Q: How can an antibody grip a site where exposed strands and hydrophobic side chains lie beside a cluster of arginines? The target is a DUF3037 domain-containing protein, and the binder is an Fv, numbered sequentially along each chain.

Target: MPAGEPFAYAVLRVIPDLERGECVNAGVVLFCRRARFLEARTAVDEARLHALAPTADGVAIAAYLRTLELIAAGDPAGGPVAAQEPSERFHWLVAPASTIVQPSTVHTGLTQDAPATLTRLMTRLVG

Starting binder: VH: QVQLQESGPGLVKPSETLSLTCTVSGGSILDPIYFWTWIRQSPGKGLEWIGHILPEGDTEYNPSLKSRLTISIDTSKTQFSLKLSSVTAADTAIYYCVRVDFIRSIYIWGQGTMVTVSS VL: DIQMTQSPSSLSASVGDRVTITCQASQDIFDDLNWYQQKPGKAPKLLIYDAKKLHTGVPSRFSGSGSGTDFTFTISSLQPEDIATYFCQHDRTDPLAFGGGTKVEIK

Structure prediction before any mutation:
Amino acid sequence: MPAGEPFAYAVLRVIPDLERGECVNAGVVLFCRRARFLEARTAVDEARLHALAPTADGVAIAAYLRTLELIAAGDPAGGPVAAQEPSERFHWLVAPASTIVQPSTVHTGLTQDAPATLTRLMTRLVG
Amino acid sequence: QVQLQESGPGLVKPSETLSLTCTVSGGSILDPIYFWTWIRQSPGKGLEWIGHILPEGDTEYNPSLKSRLTISIDTSKTQFSLKLSSVTAADTAIYYCVRVDFIRSIYIWGQGTMVTVSS
Amino acid sequence: DIQMTQSPSSLSASVGDRVTITCQASQDIFDDLNWYQQKPGKAPKLLIYDAKKLHTGVPSRFSGSGSGTDFTFTISSLQPEDIATYFCQHDRTDPLAFGGGTKVEIK
């Protein structure tokens, strides 16, 4: 029985006020090259967001998160980065940024089922 | 420029344990996207994958060697190692340590070290 | 486990010739195939990854093609410094496996 295939992930965090640096987890991007799997899945808890930042622009945040999902999927609606190879799209999605949505450091593990692993990570880290 | 260097005894007696260390320089062993790999090369079997370890300690071993094999990592020393027990003449080979970027599938090889199993 | 069958085992060619080496995988490996050059007494050096992508610093006379189970490595114009053994290798699943190698010599 194989032990699993290596995968990498990062948490996508919303930082509504960059000067304060406080964040809410709002998604996970996961790449497993051998499973040919790259997906970013996002979910914003509006109550947490507004408790942290009452004036946050939830519409702009949701739009940006959707762009990240499109880039991970390789959907042309996500712009020119979406046309790159999956490994390059993952690299772009986890690169350090100073935008309102930022990735965590990269974490890795082994998976026998990348979609199920992403679901578990969403529940544990975002949900 | 990352460099990998194998070290260990070049001669090992039959039935004993082969022990090798790979020292990593010019880069970090802490980056999570790399796994650290041993591959050997012999005239009879050519290039043969031995196994690998992730920085967090998870391992995968070639089933043909698994019962005799331990790969370990010491992130504080920027090293990873190979122990292969109960060696025979069939284990005589050049042993390479290899860094694998598992996101891009890029392999960086050490120089190799010859290990001879002989009485 | 996935086996790699590489051919030919050796070849001789003249400087300037086009050289072609093939590998066949026992199962679909998509494009998860690397090509290496190994000179005597040296470690293998990665030339091509993901079947057709040229590694940094590798001359453009080297190329790879194919997907699935059948792969080809080409040297468009053989140079004296290309005398070496060439190997294919898949990394589709563990255990990884290598082709038997092709020794390339100059006539």
């Amino acid at each position: 029985m194989p032990a699993g295939e290596p995968f990498a992930y990062a948490v996508l965090r919303v930082i509504p006020d960059l000067e304060r640096g406080e964040c809410v987890n709002a998604g996970v991007v996961l790449f497993c090259r051998r499973a040919r799997f790259l997906e970013a899945r996002t979910a914003v808890d509006e109550a947490r967001l507004h408790a942290l930042a009452p004036t946050a622009d939830g519409v702009a945040i949701a739009a940006y998160l959707r762009t990240l999902e499109l880039i991970a999927a390789g959907d042309p609606a996500g712009g020119p980065v979406a046309a790159q190879e999956p490994s390059e799209r993952f690299h772009w999605l986890v690169a350090p940024a100073s935008t309102i949505v930022q990735p965590s450091t990269v974490h890795t593990g082994l998976t026998q089922d990348a979609p199920a692993t992403l679901t578990r990570l969403m529940t544990r880290l975002v949900g | 420029q990352v460099q990998l260097q194998e070290s260990g005894p070049g001669l090992v007696k039959p039935s004993e344990t082969l022990s090798l260390t790979c020292t990593v320089s010019g880069g970090s062993i802490l980056d999570p996207i790399y796994f650290w790999t041993w591959i050997r090369q012999s005239p009879g079997k050519g290039l043969e994958w031995i196994g690998h370890i992730l920085p967090e300690g998870d391992t995968e071993y070639n089933p043909s060697l698994k019962s005799r094999l331990t790969i370990s990592i010491d992130t504080s020393k920027t090293q990873f190692s190979l122990k292969l027990s109960s060696v025979t003449a069939a284990d005589t080979a050049i042993y390479y340590c290899v860094r694998v970027d598992f996101i891009r599938s890029i392999y960086i090889w050490g120089q190799g070290t010859m290990v001879t199993v002989s009485s | 486990d996935i086996q790699m069958t590489q051919s030919p085992s050796s070849l001789s060619a003249s400087v300037g010739d086009r050289v072609t080496i093939t590998c066949q995988a026992s199962q679909d490996i998509f494009d998860d195939l690397n090509w290496y050059q190994q000179k005597p007494g040296k470690a293998p050096k990665l030339l091509i990854y993901d079947a057709k992508k040229l590694h940094t610093g590798v001359p453009s006379r080297f190329s790879g093609s194919g997907s699935g189970t059948d792969f080809t490595f080409t040297i468009s114009s053989l140079q004296p410094e290309d005398i070496a053994t060439y190997f294919c290798q898949h990394d589709r699943t563990d255990p990884l496996a290598f082709g038997g190698g092709t020794k390339v010599e100059i006539k």

A: It has to cover nonpolar surface while accommodating positive charge. All structures and outcomes here come from computation, not measurement.

Q: Heavy-chain Phe35 rests on target Pro6, and the backbone of light-chain Asp91 hydrogen-bonds to target Arg34. Is heavy-chain Phe35→Leu/light-chain Asp91→Leu likely to strengthen binding?

A: No, it is probably neutral, so the starting design stays. Leu35 still covers Pro6, while Leu91 only grazes Arg34. New contacts from heavy-chain Leu54 and Glu60 may offset the lost bond.

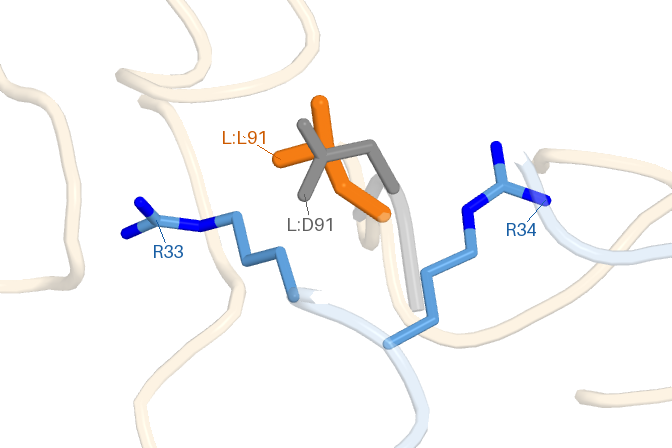
Light-chain Asp91→Leu near target Arg33 and Arg34, with the old side chain gray, the new one orange and target residues blue. In every panel, a dashed line is a polar contact in that particular model; the text counts only contacts that most of the models share.

Q: Light-chain Thr93, in CDR-L3, only brushes target Arg34. Is Thr93→Ser expected to keep, gain or lose binding?

A: It is likely to keep it, and is not adopted. Serine makes the same faint contact, suggesting that threonine's methyl group adds little.

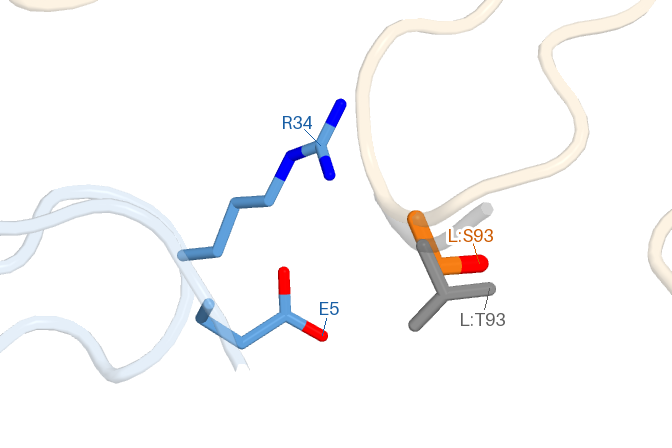
Light-chain Thr93→Ser near target Glu5 and Arg34.

Q: In CDR-H3, heavy-chain Phe102 lies against target Pro6, Phe7 and Thr108, and heavy-chain Ile103 against target Phe31, Ser87 and Phe90. Does Phe102→Arg/Ile103→Pro improve affinity?

A: No, predicted affinity drops sharply. The binder shifts, both new residues touch Pro6, and Arg102 presses against the like-charged target Arg34. Lost hydrophobic packing and repulsion probably contribute, though the swaps cannot be judged separately.

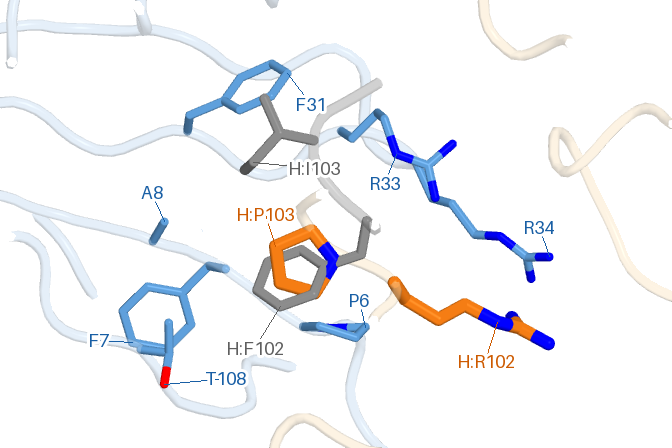
Heavy-chain Phe102→Arg/Ile103→Pro among target Pro6, Phe7, Phe31, Arg34 and Thr108.

Q: Light-chain Asp94 forms a salt bridge with target Arg34. Does Asp94→Trp leave the target bound more firmly than the best design so far does?

A: No, less firmly, by prediction. Tryptophan leans on Arg34, the binder moves, and heavy-chain Pro32 loses its hold on target Val106 and Thr108. A bulky ring apparently cannot replace this charge pair.

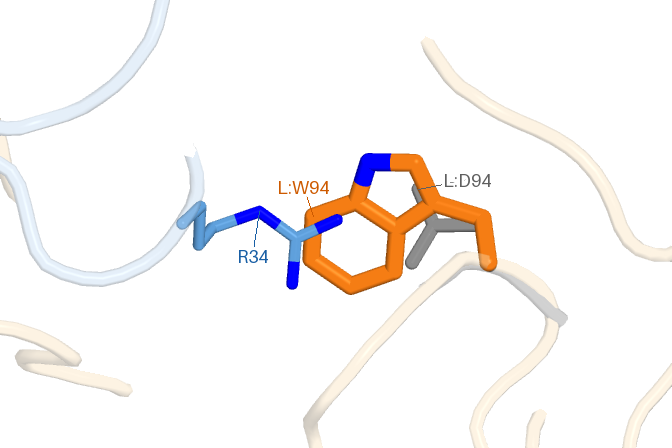
Light-chain Asp94→Trp beside target Arg34, with the old binder overlaid on the new pose.

Q: Heavy-chain Glu60, in CDR-H2, hydrogen-bonds to the backbone of target Ala3. Is Glu60→Gln likely to strengthen binding?

A: No, it is probably neutral, so glutamate stays. Glutamine touches Ala3 and bonds to the backbone of target Gly4. An amide can also partner backbone groups, so the charge seems dispensable.

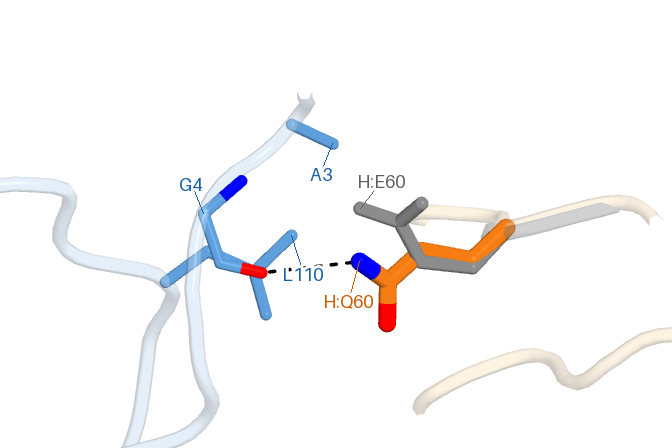
Heavy-chain Glu60→Gln near target Ala3, Gly4 and Leu110.

Q: Light-chain Phe30, in CDR-L1, sits against target Arg36. Should Phe30→Ser keep, gain or lose binding?

A: It likely keeps it, and is not carried forward. Serine hydrogen-bonds to Arg36, which also gains a salt bridge from light-chain Asp32. Polar contacts may compensate for the missing ring.

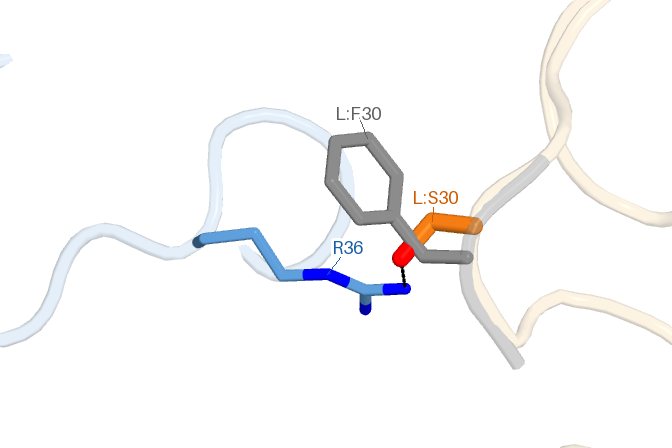
Light-chain Phe30→Ser beside target Arg36.

Q: Light-chain Asp32 makes a salt bridge with target Arg33. Does Asp32→Tyr improve affinity?

A: Yes, predicted affinity improves, making this the best design so far. Tyrosine lies against Arg33 and hydrogen-bonds to its backbone. Arginine offers a long chain and a flat guanidinium group, and covering that surface may be worth more here than pairing its charge.

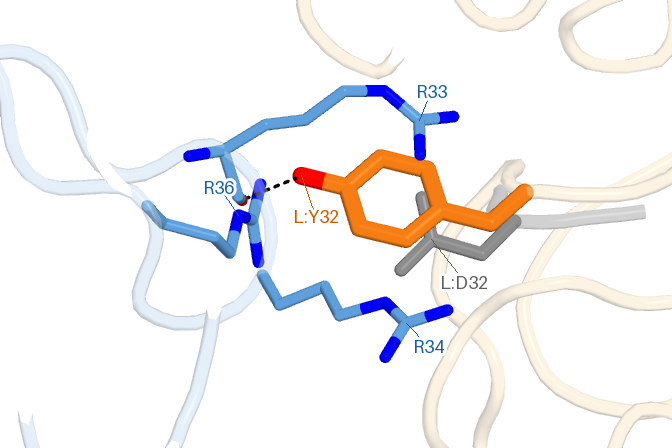
Light-chain Asp32→Tyr among target Arg33, Arg34 and Arg36.

Q: Heavy-chain Phe102 covers target Pro6, Phe7 and Thr108, while light-chain Leu96 scarcely reaches target Arg34. Does heavy-chain Phe102→Trp/light-chain Leu96→Lys hold the target more firmly?

A: No, far less firmly in the model. Tryptophan adds target Ala8 to its contacts, but lysine brings positive charge near Arg34, and heavy-chain contacts with target Val106 and Leu110 are lost. Repulsion, crowding or both could be responsible.

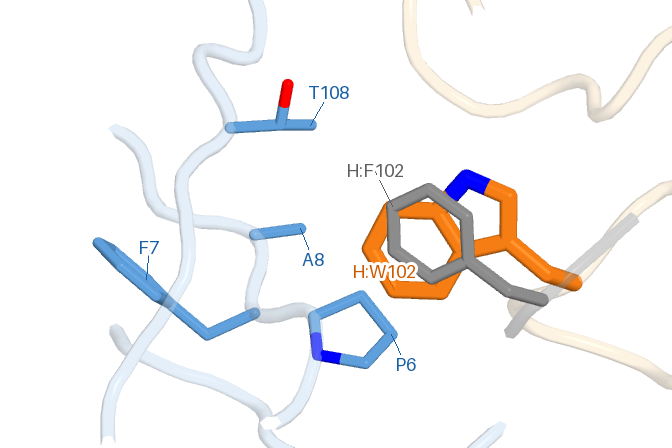
Heavy-chain Phe102→Trp against target Pro6, Phe7, Ala8 and Thr108.

Q: Heavy-chain Asp58 touches target Leu110, and light-chain Tyr32 holds target Arg33. Is heavy-chain Asp58→Ser/light-chain Tyr32→Asp likely to strengthen binding?

A: No, it probably weakens it. Serine hardly reaches Leu110, and aspartate restores the original salt bridge. Undoing the favorable tyrosine swap could explain the loss, leaving serine's share unknown.

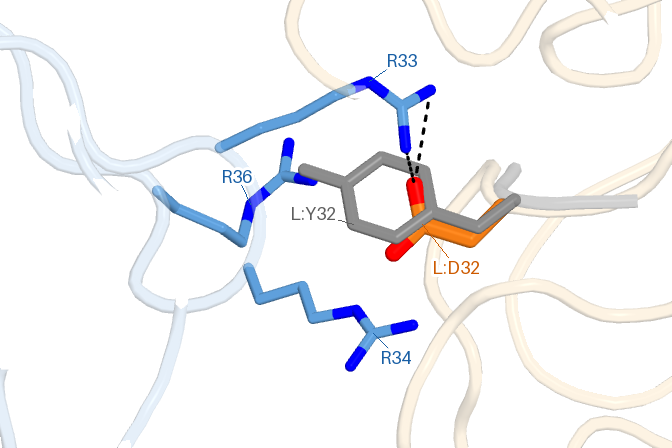
Light-chain Tyr32→Asp among target Arg33, Arg34 and Arg36.

Q: Heavy-chain Ile33, in CDR-H1, skims target His91, Val106 and Thr108. Is the Ile33→Arg variant expected to keep, gain or lose binding?

A: It is likely to lose binding. Arginine finds no stable partner on the target. Such faint contacts explain little, though isoleucine might help shape its own loop.

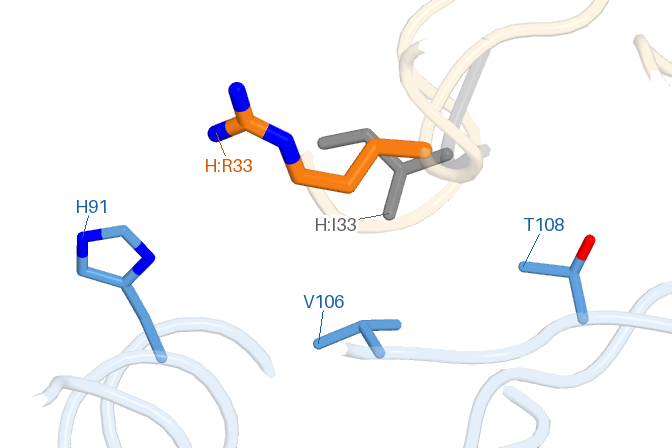
Heavy-chain Ile33→Arg near target His91, Val106 and Thr108.

Q: Heavy-chain Ser105, in CDR-H3, makes only glancing contact with target Arg33. Does Ser105→Gly improve affinity?

A: Yes, computed affinity improves, and the swap joins light-chain Tyr32 in the best design so far. Glycine's contact is equally marginal, so contacts do not explain the gain. Its backbone freedom might let the loop settle more comfortably.

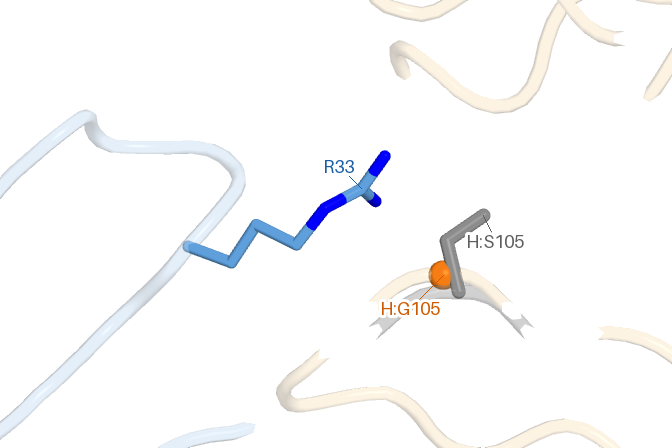
Heavy-chain Ser105→Gly near target Arg33.

Q: Light-chain Thr93 now hydrogen-bonds to target Glu5. In this setting, does Thr93→Ser leave the target bound more firmly?

A: No, just as firmly by prediction, so threonine remains. Serine only brushes target Glu5 and Arg34, suggesting that the hydrogen bond contributes little.

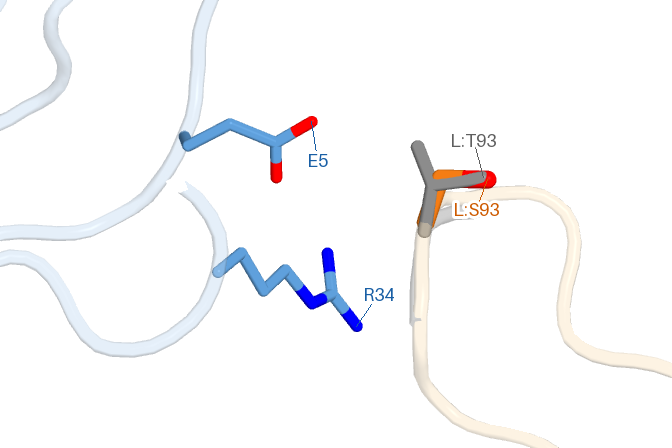
Light-chain Thr93→Ser beside target Glu5 and Arg34.

Q: Heavy-chain Phe35 rests on target Pro6, while heavy-chain Pro55, in CDR-H2, has no lasting target contact. Is Phe35→Leu/Pro55→Leu likely to strengthen binding?

A: Yes, likely, and both swaps are carried forward. Leu35 retains the Pro6 contact and Leu55 stays unengaged, while neighboring heavy-chain Leu54 now reaches target Gly109. The loop may adjust favorably, but that contact also appears in the earlier, neutral Leu35 variant, and neither swap can be credited alone.

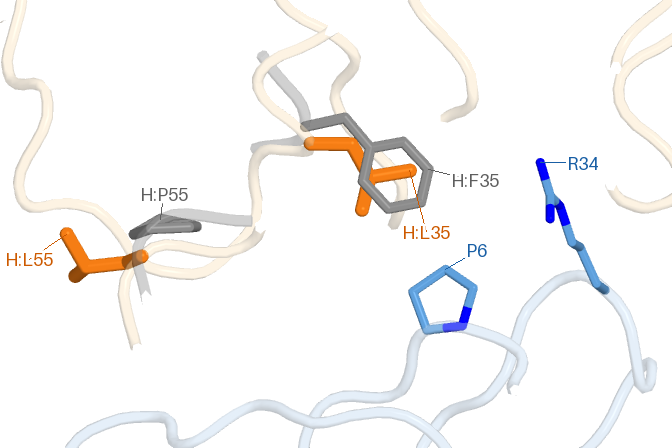
Heavy-chain Phe35→Leu/Pro55→Leu with target Pro6 and Arg34.

Q: Heavy-chain Glu56 just grazes target Thr108. Would you expect Glu56→His to keep, gain or lose binding?

A: It is likely to keep it, leaving the best design so far unchanged. Histidine skims target Thr108 and Gly109, and heavy-chain Leu54 gains contact with Thr108. The position seems too peripheral for this swap to matter.

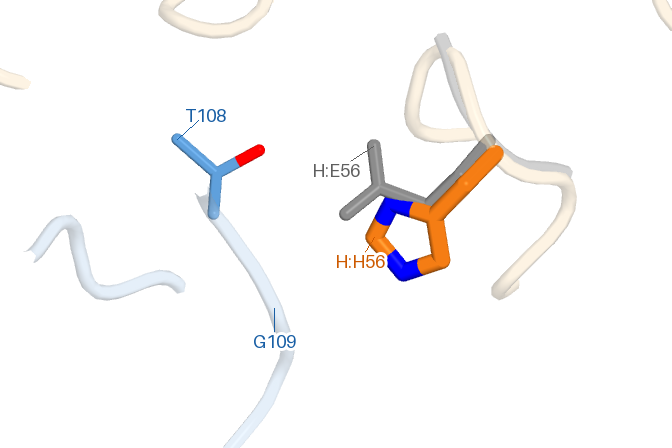
Heavy-chain Glu56→His near target Thr108 and Gly109.

Q: Heavy-chain Pro32 nestles against target Val106 and Thr108, with a backbone hydrogen bond to the latter. Heavy-chain Phe102 meets target Pro6, Phe7 and Thr108. Does Pro32→Lys/Phe102→Trp improve affinity?

A: No, modelled affinity falls steeply. Lysine keeps the Thr108 contacts but loses Val106, while tryptophan trades Thr108 for target Ala8. Proline's rigidity and phenylalanine's size may both matter. Both Trp102 variants fare badly, but each also introduces a lysine, so tryptophan's own effect is unresolved.

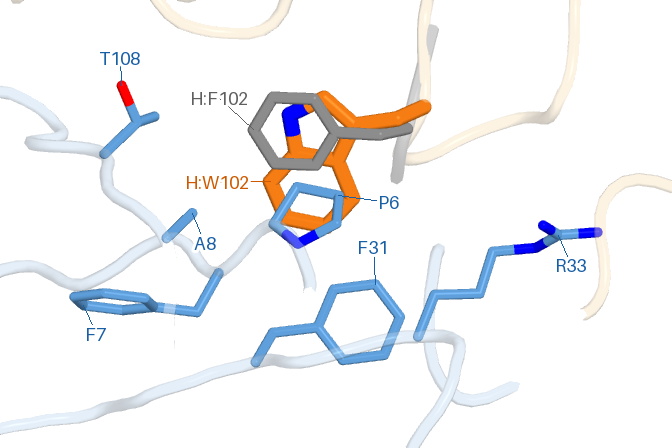
Heavy-chain Phe102→Trp among target Pro6, Phe7, Ala8 and Thr108.

Q: Light-chain Tyr32 now lies against target Arg33 and Arg34, still bonding to the Arg33 backbone. Does Tyr32→Phe hold the target more firmly?

A: No, it is expected to hold about as firmly, and tyrosine stays. Phenylalanine loses the hydrogen bond but touches both arginines and target Arg36. The ring therefore seems more important than the hydroxyl.

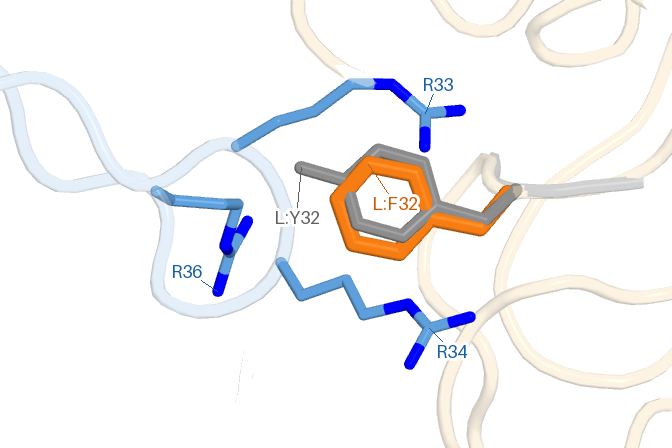
Light-chain Tyr32→Phe among target Arg33, Arg34 and Arg36.

Q: Which design is best overall?

A: It combines light-chain Asp32→Tyr with heavy-chain Phe35→Leu/Pro55→Leu/Ser105→Gly. It is predicted to bind far better than the starting design, with a confidently modelled interface.

Final binder: VH: QVQLQESGPGLVKPSETLSLTCTVSGGSILDPIYLWTWIRQSPGKGLEWIGHILLEGDTEYNPSLKSRLTISIDTSKTQFSLKLSSVTAADTAIYYCVRVDFIRGIYIWGQGTMVTVSS VL: DIQMTQSPSSLSASVGDRVTITCQASQDIFDYLNWYQQKPGKAPKLLIYDAKKLHTGVPSRFSGSGSGTDFTFTISSLQPEDIATYFCQHDRTDPLAFGGGTKVEIK

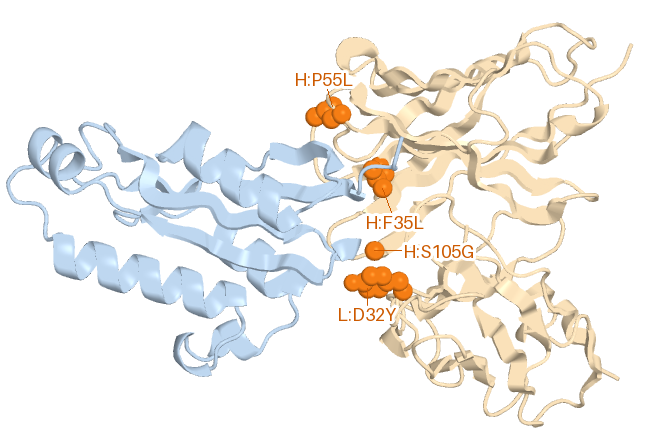
The final complex, with the target pale blue, the binder pale orange and side chains that differ from the start as orange spheres.

Q: What does this target want from a binder?

A: The predictions favor a hydrophobic heavy-chain center: Phe102 on target Pro6, Phe7 and Thr108, Ile103 on target Phe31 and Phe90, and Pro32 on target Val106 and Thr108. Around it, they favor heavy-chain Gly105 and the Leu35/Leu55 pair, for reasons the contacts leave unclear.

Facing the target's arginines, they favor an aromatic ring at light-chain position 32 and an acid at light-chain position 94. Light-chain positions 30 and 93 and heavy-chain positions 56 and 60 appear more tolerant.

They disfavor tryptophan at light-chain position 94, arginine at heavy-chain position 33, and combinations that disturb the hydrophobic center or bring positive charge close to target Arg34.